Scientist: The target is a cyclic nucleotide-binding domain-containing protein from Bacteroidota: MDTLLRETVNTVVNSRFPEMSIEGRRQIESILIREEYPKGVIALNEGEVAHELVFVGKGMLRQYYYKNGKDVTEHFSYEGCILMCIESLLKQVPTRLIIETLEPAVIYLFPYDKMMQLTKQNWEINMFYRKILEYSLIVSQTKADSWRFESARERYNLLLETHPEIIKRAPLAHIASYLLMTPETLSRVRSGVL

The starting nanobody, numbered sequentially along the chain, is: QVQLVESGGGLVQAGGSLRLSCAASGRTVSDYTMAWFRQAPGKEREFVAAVLRDGSTNYADSVKGRFTISRDNAKNTVFLQMNSLKPEDTAVYYCAAPLRLSDSVRPSRLHYWGQGTQVTVSS

This is the structural model for those sequences.
């Protein structure tokens, strides 16, 4: 029995729709495809098309893009997170975001077409999908609002409060680009917090 | 771990046919991009054919109409049917696949490769 699969499904489901029955969780388990990647692998490159949602069982991944020749981190995903290239996945167009492993990773792939089939047949899976989308919308709006209204220190403090694992585990340069600040500014903000 | 093992190569007369097989283990071939490449002595490895996740197929211009890629999910195997063979088709043929998340068939994106099977077409 893959105990990490069971743990991962429970963590992901509990973060979105903890009311899901044991049977609903087992349906998800039966569909997920396990993959193991080493550190530093480009799992999906720009110009490729996304076909799965990703549940992270172990490790950390990021999604990033290039702006003026510099990479800019858009998202981090670690244990219990759901990773999606939303535009590519939903519209079936080439992704502008690149997926890279930052650590050795175990991921569980949920084929999007199979998820859509299940949402038609199982109300709990449909509700789970809705919760995934609602969470993604809130995160996107929160990030946009933070960029408009919050200082570098406030953006850092929010990240530390909500996702301390990113602060602990991700490279400084990637955290800085994620927070829309220079590595030098990030270093100054961190030193003032410690 | 995904492992790919090719078979079915050999010596064949020009105009003849061969069917190559690529047996996969560690993953199913269904909904998985799979590709065939070939490499003649002293030449770079070149694309031959691919079957993509959605079942669509792509072929190099040099083999269109003569080669057919297919998969058999029950046998977890991808096939390359090669008809009307020419001496210039002589090469080592490799089965390859990207990491599951990728749908690319560019050599730099293909993580898994078989050991290859020799095809020799005599005139």
């Amino acid at each position: 029995m893959d105990t990490l699969l069971r743990e991962t499904v429970n963590t992901v489901v509990n973060s979105r729709f903890p009311e899901m029955s044991i049977e609903g969780r087992r349906q998800i388990e039966s569909i997920l495809i396990r993959e193991e990647y080493p550190k530093g692998v480009i799992a999906l490159n720009e110009g490729e098309v996304a076909h799965e949602l990703v549940f992270v069982g172990k490790g950390m991944l990021r999604q990033y893009y290039y702006k003026n020749g510099k990479d800019v981190t858009e998202h981090f995903s670690y244990e219990g997170c759901i990773l999606m290239c939303i535009e590519s996945l939903l519209k079936q167009v080439p992704t502008r975001l690149i997926i890279e492993t930052l650590e050795p990773a175990v991921i569980y792939l949920f084929p999007y077409d199979k998820m859509m089939q299940l949402t038609k047949q199982n109300w709990e899976i449909n509700m789970f999908y809705r919760k995934i989308l609602e969470y993604s919308l809130i995160v996107s709006q929160t990030k946009a609002d933070s960029w408009r209204f919050e200082s570098a220190r406030e953006r850092y403090n929010l990240l530390l409060e909500t996702h301390p694992e990113i602060i602990k585990r991700a490279p400084l340069a990637h955290i800085a680009s994620y927070l829309l600040m220079t590595p030098e500014t990030l270093s100054r903000v961190r030193s003032g917090v410690l | 771990q995904v492992q790919l093992v090719e078979s079915g190569g050999g010596l064949v007369q020009a105009g003849g046919s061969l069917r190559l097989s690529c047996a996969a283990s560690g993953r199913t071939v269904s909904d998985y991009t799979m590709a065939w490449f070939r490499q003649a002595p002293g030449k770079e490895r070149e694309f031959v054919a691919a079957v993509l996740r959605d079942g669509s197929t792509n072929y190099a211009d040099s083999v269109k109409g003569r080669f057919t890629i297919s998969r058999d999910n029950a046998k977890n195997t991808v096939f390359l049917q090669m008809n009307s063979l020419k001496p210039e088709d002589t090469a080592v043929y490799y089965c390859a696949a990207p990491l599951r998340l990728s749908d690319s068939v560019r050599p730099s994106r293909l993580h898994y490769w078989g050991q290859g099977t020799q095809v020799t077409v005599s005139s």

Colleague: All structures and outcomes here are computed predictions, with no experimental check.

Scientist: What does L110F do? The binder's Leu110, in CDR3, has no lasting contact with the target.

Colleague: Predicted binding is reduced, so the starting design remains the baseline. Phe110 makes no steady contact either, leaving the loss unexplained.

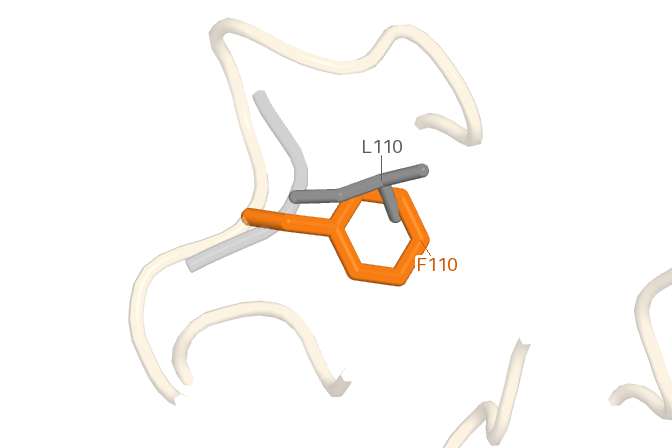
L110F, with no target residue near enough to draw; close-ups show old side chains in gray, new ones in orange and target residues in blue. These views use one predicted model apiece and draw its polar contacts as dashes; some don't hold up in repeat predictions, and the text doesn't count them.

Scientist: How about N58Y with R106E? Asn58 in CDR2 has no steady contact, and Arg106 in CDR3 grazes the target's Asn45.

Colleague: This variant is predicted to bind better and becomes the baseline. Neither new residue engages the target steadily, but the binder's Tyr32 gains a hydrogen bond to target Glu35, and its Arg100 backbone gains one to target Tyr37. The benefit may be indirect, and could come from either mutation.

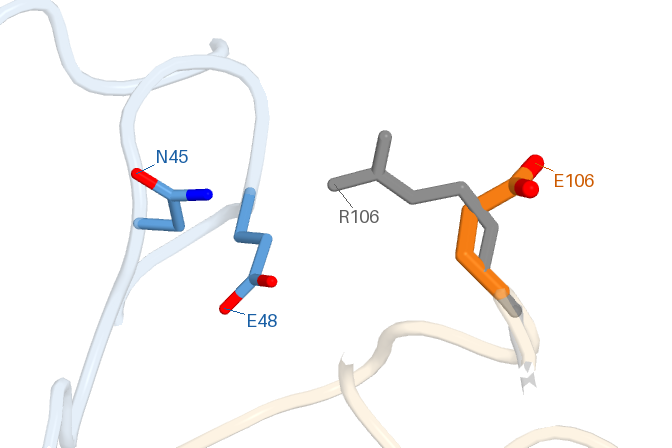
R106E with target Asn45 and Glu48.

Scientist: And R27Y? Arg27 in CDR1 packs against target Glu35, forms a salt bridge with it, and hydrogen-bonds to the backbone of target Arg34.

Colleague: Predicted binding is greatly reduced, and no reliable pose emerges. Tyrosine has no positive charge to pair with Glu35, a pairing this baseline probably depends on.

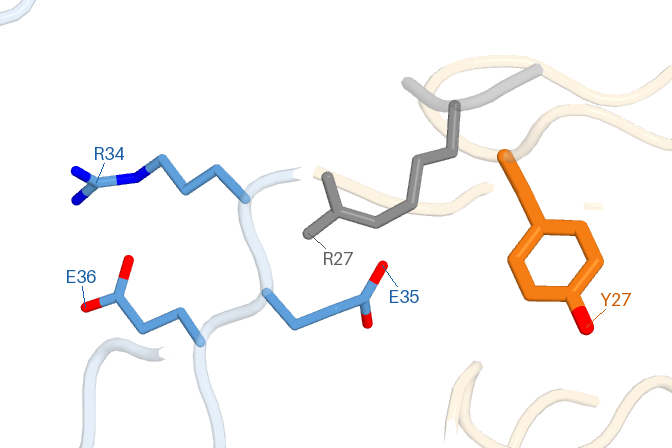
R27Y laid onto the earlier pose, with target Arg34, Glu35 and Glu36.

Scientist: What about R53Y, L99I and R100N? Arg53 in CDR2 rests on target His51. In CDR3, Leu99 lies against target Tyr37 and Val41, while Arg100 touches target Glu35, Tyr37 and Leu109. Both arginines form salt bridges with target Glu52.

Colleague: The variant is predicted to bind far worse, with no trustworthy placement. Removing both positive partners of Glu52 is a plausible cause, though the mutations can't be judged separately.

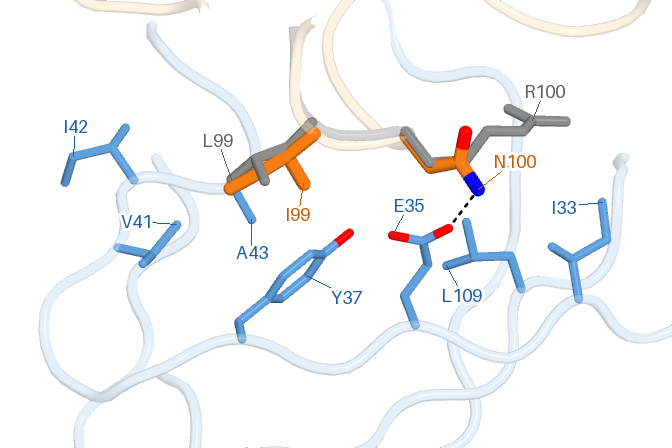
R100N and L99I with target Ile33, Glu35, Tyr37, Val41, Ile42, Ala43 and Leu109.

Scientist: Suppose R27S and R53I come together, replacing the arginines paired with target Glu35 and Glu52.

Colleague: Again predicted binding is sharply reduced and the pose is uncertain. Neither serine nor isoleucine can form a salt bridge, so this acidic surface probably loses useful charge pairing.

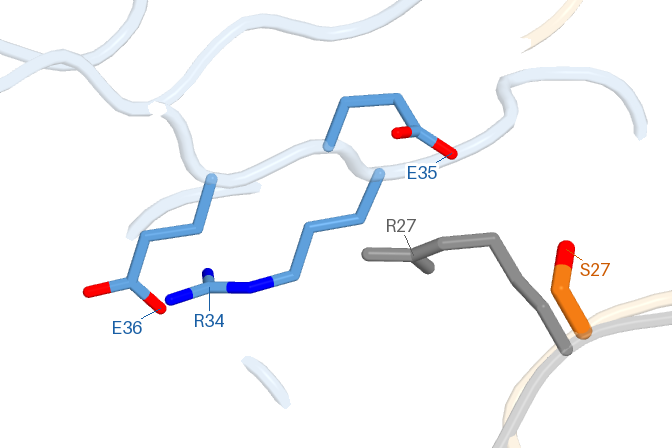
R27S laid onto the earlier pose, with target Arg34, Glu35 and Glu36.

Scientist: Take Y32H with D103A. Tyr32 in CDR1 hydrogen-bonds to target Glu35. Asp103 in CDR3 bonds to target His51 and the Val49 backbone, but sits near the like charge of Glu48.

Colleague: That pair is predicted to bind much worse. His32 has no steady contact and Ala103 only brushes Glu48, although the binder's Ser104 gains a backbone hydrogen bond to that glutamate. The lost bonds may outweigh any relief from repulsion.

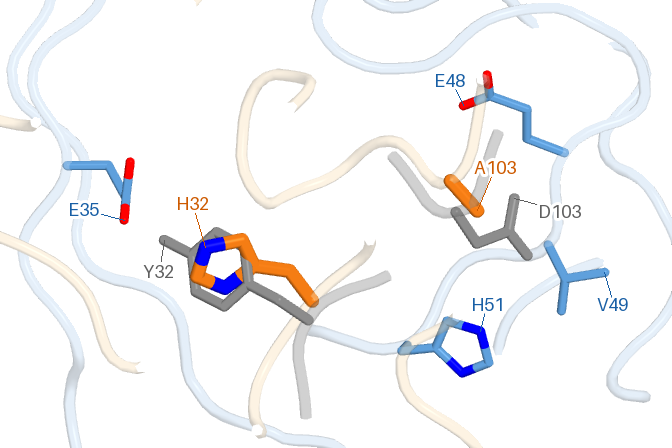
D103A and Y32H with target Glu35, Glu48, Val49 and His51.

Scientist: What happens with L99K and R100E? Leu99 still lies on target Tyr37 and Val41, and Arg100 still pairs with target Glu52.

Colleague: Predicted binding is heavily reduced, without a dependable pose. Glu100 would bring a negative charge toward the target's Glu35 and Glu52, and Lys99 a charge onto a largely nonpolar patch. Either could be responsible.

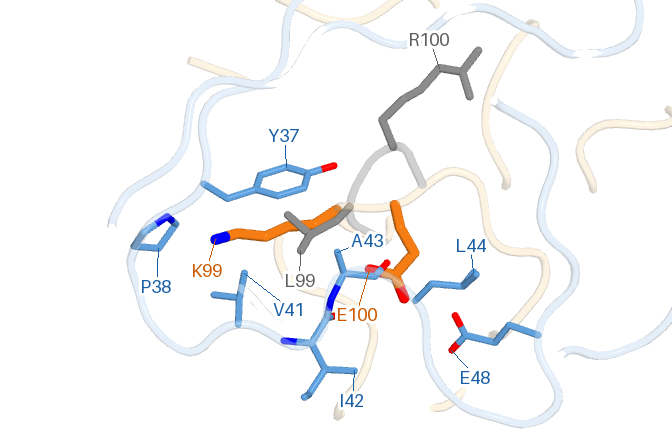
R100E and L99K laid onto the earlier pose, with target Tyr37, Pro38, Val41, Ile42, Ala43, Leu44 and Glu48.

Scientist: And G55D, L99V and L101A? Gly55 in CDR2 has no steady contact, Leu99 covers target Tyr37 and Val41, and Leu101 in CDR3 nestles among target Ala43, Glu52, Val54 and Leu109.

Colleague: The variant is predicted to bind far worse and has no convincing pose. Alanine would leave much of Leu101's mostly hydrophobic pocket empty, which may matter, but the other mutations could contribute.

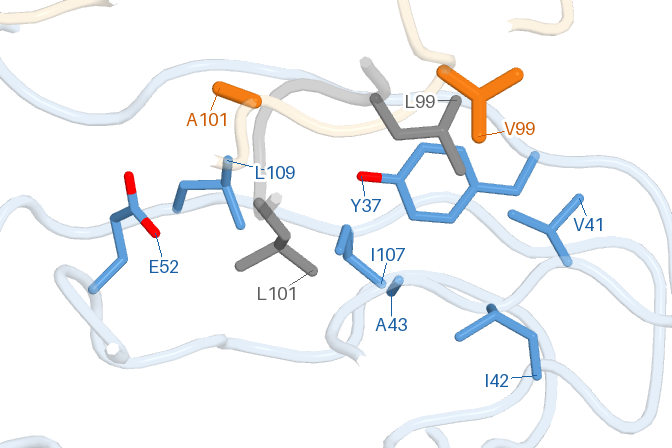
L101A and L99V with target Tyr37, Val41, Ile42, Ala43, Glu52, Ile107 and Leu109.

Scientist: What if L99V, at that same Tyr37 and Val41 patch, accompanies D54S and S104A? Asp54 in CDR2 has no steady contact, and Ser104 in CDR3 leans on target Glu48.

Colleague: Predicted binding is reduced. Val99 now meets target Tyr37 and Ala43, Ala104 hardly reaches Glu48, and Ser54 stays unengaged. The binder's Asp103 trades its hydrogen bond to target His51 for a backbone bond to Glu48, and Arg100 loses its bond to Tyr37. These shifts don't point to a single cause.

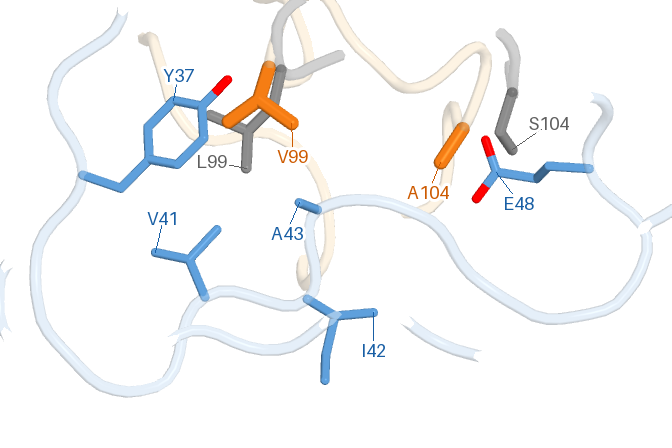
L99V and S104A with target Tyr37, Val41, Ile42, Ala43 and Glu48.

Scientist: How does R27N fare? Arg27 still holds target Glu35 and the Arg34 backbone.

Colleague: It is predicted to bind worse, though the drop is smaller than with tyrosine. Asn27 hydrogen-bonds to Glu35, perhaps partly replacing the salt bridge. Meanwhile the binder's Asp103 gains a backbone bond to target Glu48, and Arg100 loses its own to target Tyr37.

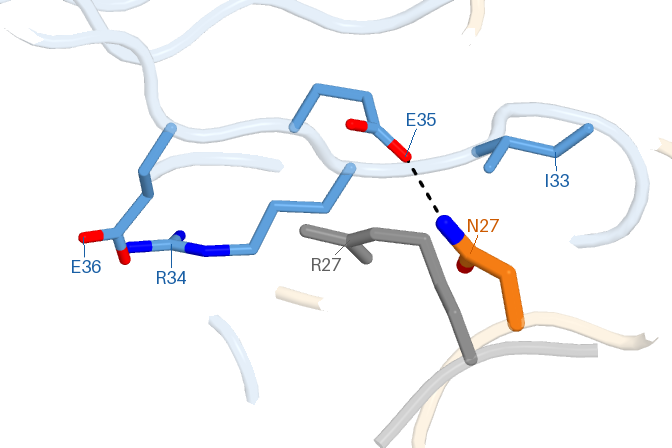
R27N with target Ile33, Arg34, Glu35 and Glu36.

Scientist: Consider L99G, S108D and L110M, all in CDR3. Leu99 packs against target Tyr37 and Val41, while Ser108 and Leu110 have no steady contacts.

Colleague: Predicted binding is improved, making this the baseline. Gly99 only skims target Glu35 and Tyr37, and Asp108 and Met110 make no lasting contact. However, the binder's Arg100 gains a salt bridge and a backbone hydrogen bond to Glu35, and Asp103 a backbone bond to target Glu48. Hydrogen bonds from Tyr32 to Glu35, Arg100 to Tyr37 and Asp103 to target His51 disappear. Glycine's flexibility may let the loop resettle, but no variant isolates that mutation.

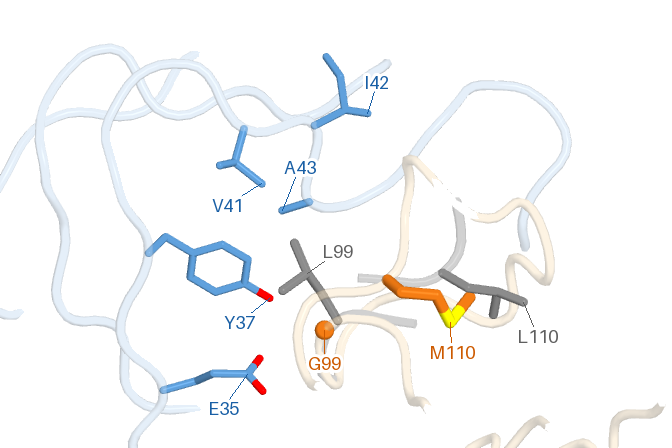
L99G and L110M with target Glu35, Tyr37, Val41, Ile42 and Ala43.

Scientist: What does R27Y do on this baseline, where Arg27 only grazes target Glu35?

Colleague: This time the variant is predicted to bind better, and it is carried forward. Tyr27 has no steady contact, so the gain has no clear explanation. The arginine is probably dispensable now because the binder's Arg100 has taken over the pairing with Glu35. A mutation's effect can reverse when its surroundings change.

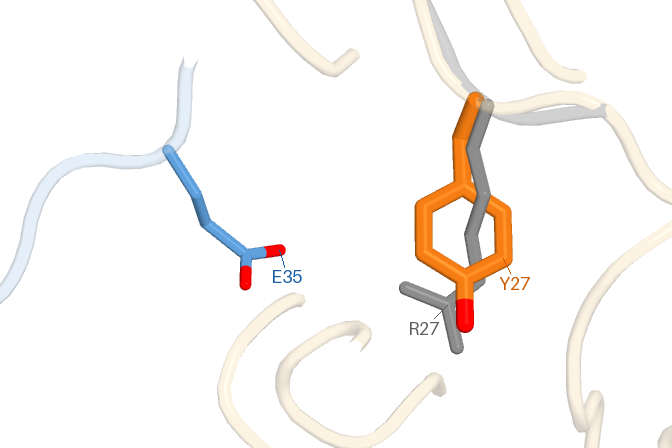
R27Y with target Glu35.

Scientist: And E106P? The binder's Glu106 has no lasting contact with the target.

Colleague: Predicted binding is reduced. Pro106 makes none either, although the binder's Ser104 gains a hydrogen bond to target Glu48. Proline may constrain the loop unfavorably, but the contacts don't show that.

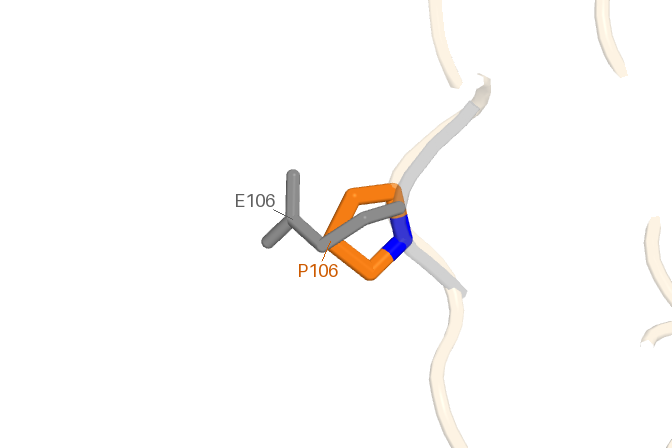
E106P, with no target residue near enough to draw.

Scientist: What about Y32F with D103G? Tyr32 now lightly touches target Ile33 and Glu52, and Asp103 bonds to target Glu48 through its backbone.

Colleague: The pair is predicted to bind worse. Phe32 and Gly103 keep those same contacts, so the cause is unclear. Glycine might loosen the loop, or the missing tyrosine hydroxyl might matter.

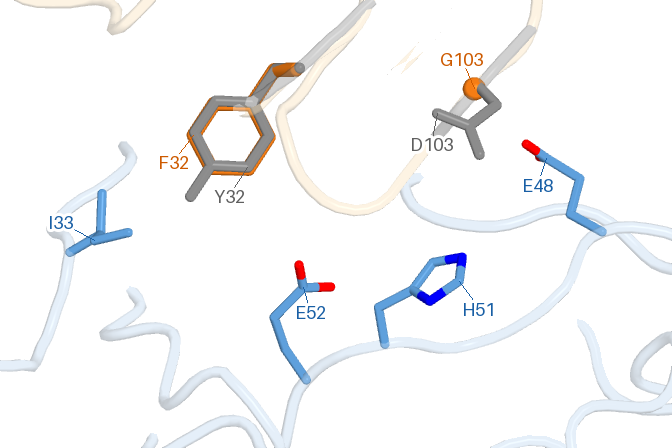
D103G and Y32F with target Ile33, Glu48, His51 and Glu52.

Scientist: And L101F? Leu101 still sits among target Ala43, Glu52, Val54 and Leu109.

Colleague: Predicted binding is reduced. Phe101 keeps those neighbors and also reaches the target's Leu44, Leu83 and Ile99. Touching more need not mean fitting better, and the rigid ring may crowd a pocket suited to leucine.

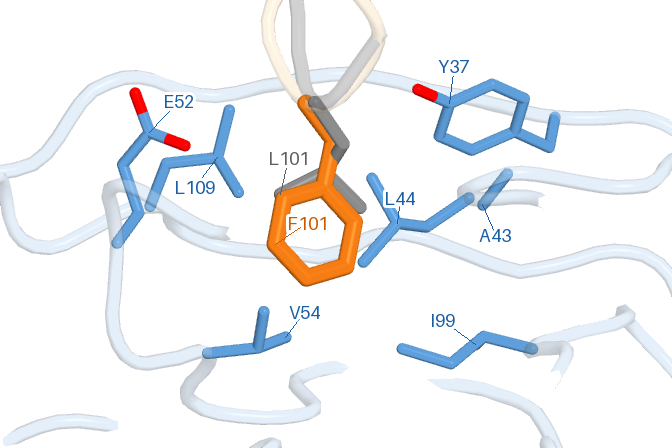
L101F with target Tyr37, Ala43, Leu44, Glu52, Val54, Ile99 and Leu109.

Scientist: Which design comes out best overall?

Colleague: The one carrying R27Y, N58Y, L99G, R106E, S108D and L110M. It is predicted to bind far better than the start, with a confidently modelled interface. Its sequence is: QVQLVESGGGLVQAGGSLRLSCAASGYTVSDYTMAWFRQAPGKEREFVAAVLRDGSTYYADSVKGRFTISRDNAKNTVFLQMNSLKPEDTAVYYCAAPGRLSDSVEPDRMHYWGQGTQVTVSS

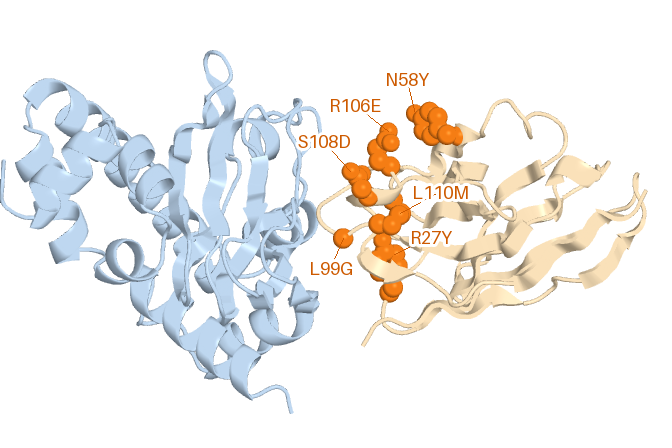
The final complex, with the target pale blue, the binder pale orange and side chains that differ from the start as orange spheres.

Scientist: So what does this target want from a binder?

Colleague: The predictions favor positive and hydrogen-bonding groups facing its glutamates, around a hydrophobic anchor. That anchor is the binder's Leu101, among target Ala43, Glu52, Val54 and Leu109, where a medium aliphatic side chain seems to fit best. Arginines at binder positions 53, 100 and 109 pair with target Glu52, Glu35 and Glu48, respectively.

The binder's Ser102 and the backbones of Asp103 and Ser104 also hydrogen-bond to Glu48. Its His111 rests on target Tyr37 and bonds to the Glu36 backbone, while its Tyr112 bonds to Glu35. Like Arg109 and Ser102, these last two are never varied, so their importance is inferred from contacts.

The predictions argue against shrinking or enlarging Leu101, putting proline at 106, or changing Tyr32 and Asp103 together. They also disfavor removing an arginine whose salt bridge nothing else supplies. None of the retained mutations makes a substantial target contact itself, so the gains probably come from how the binder presents the residues that do.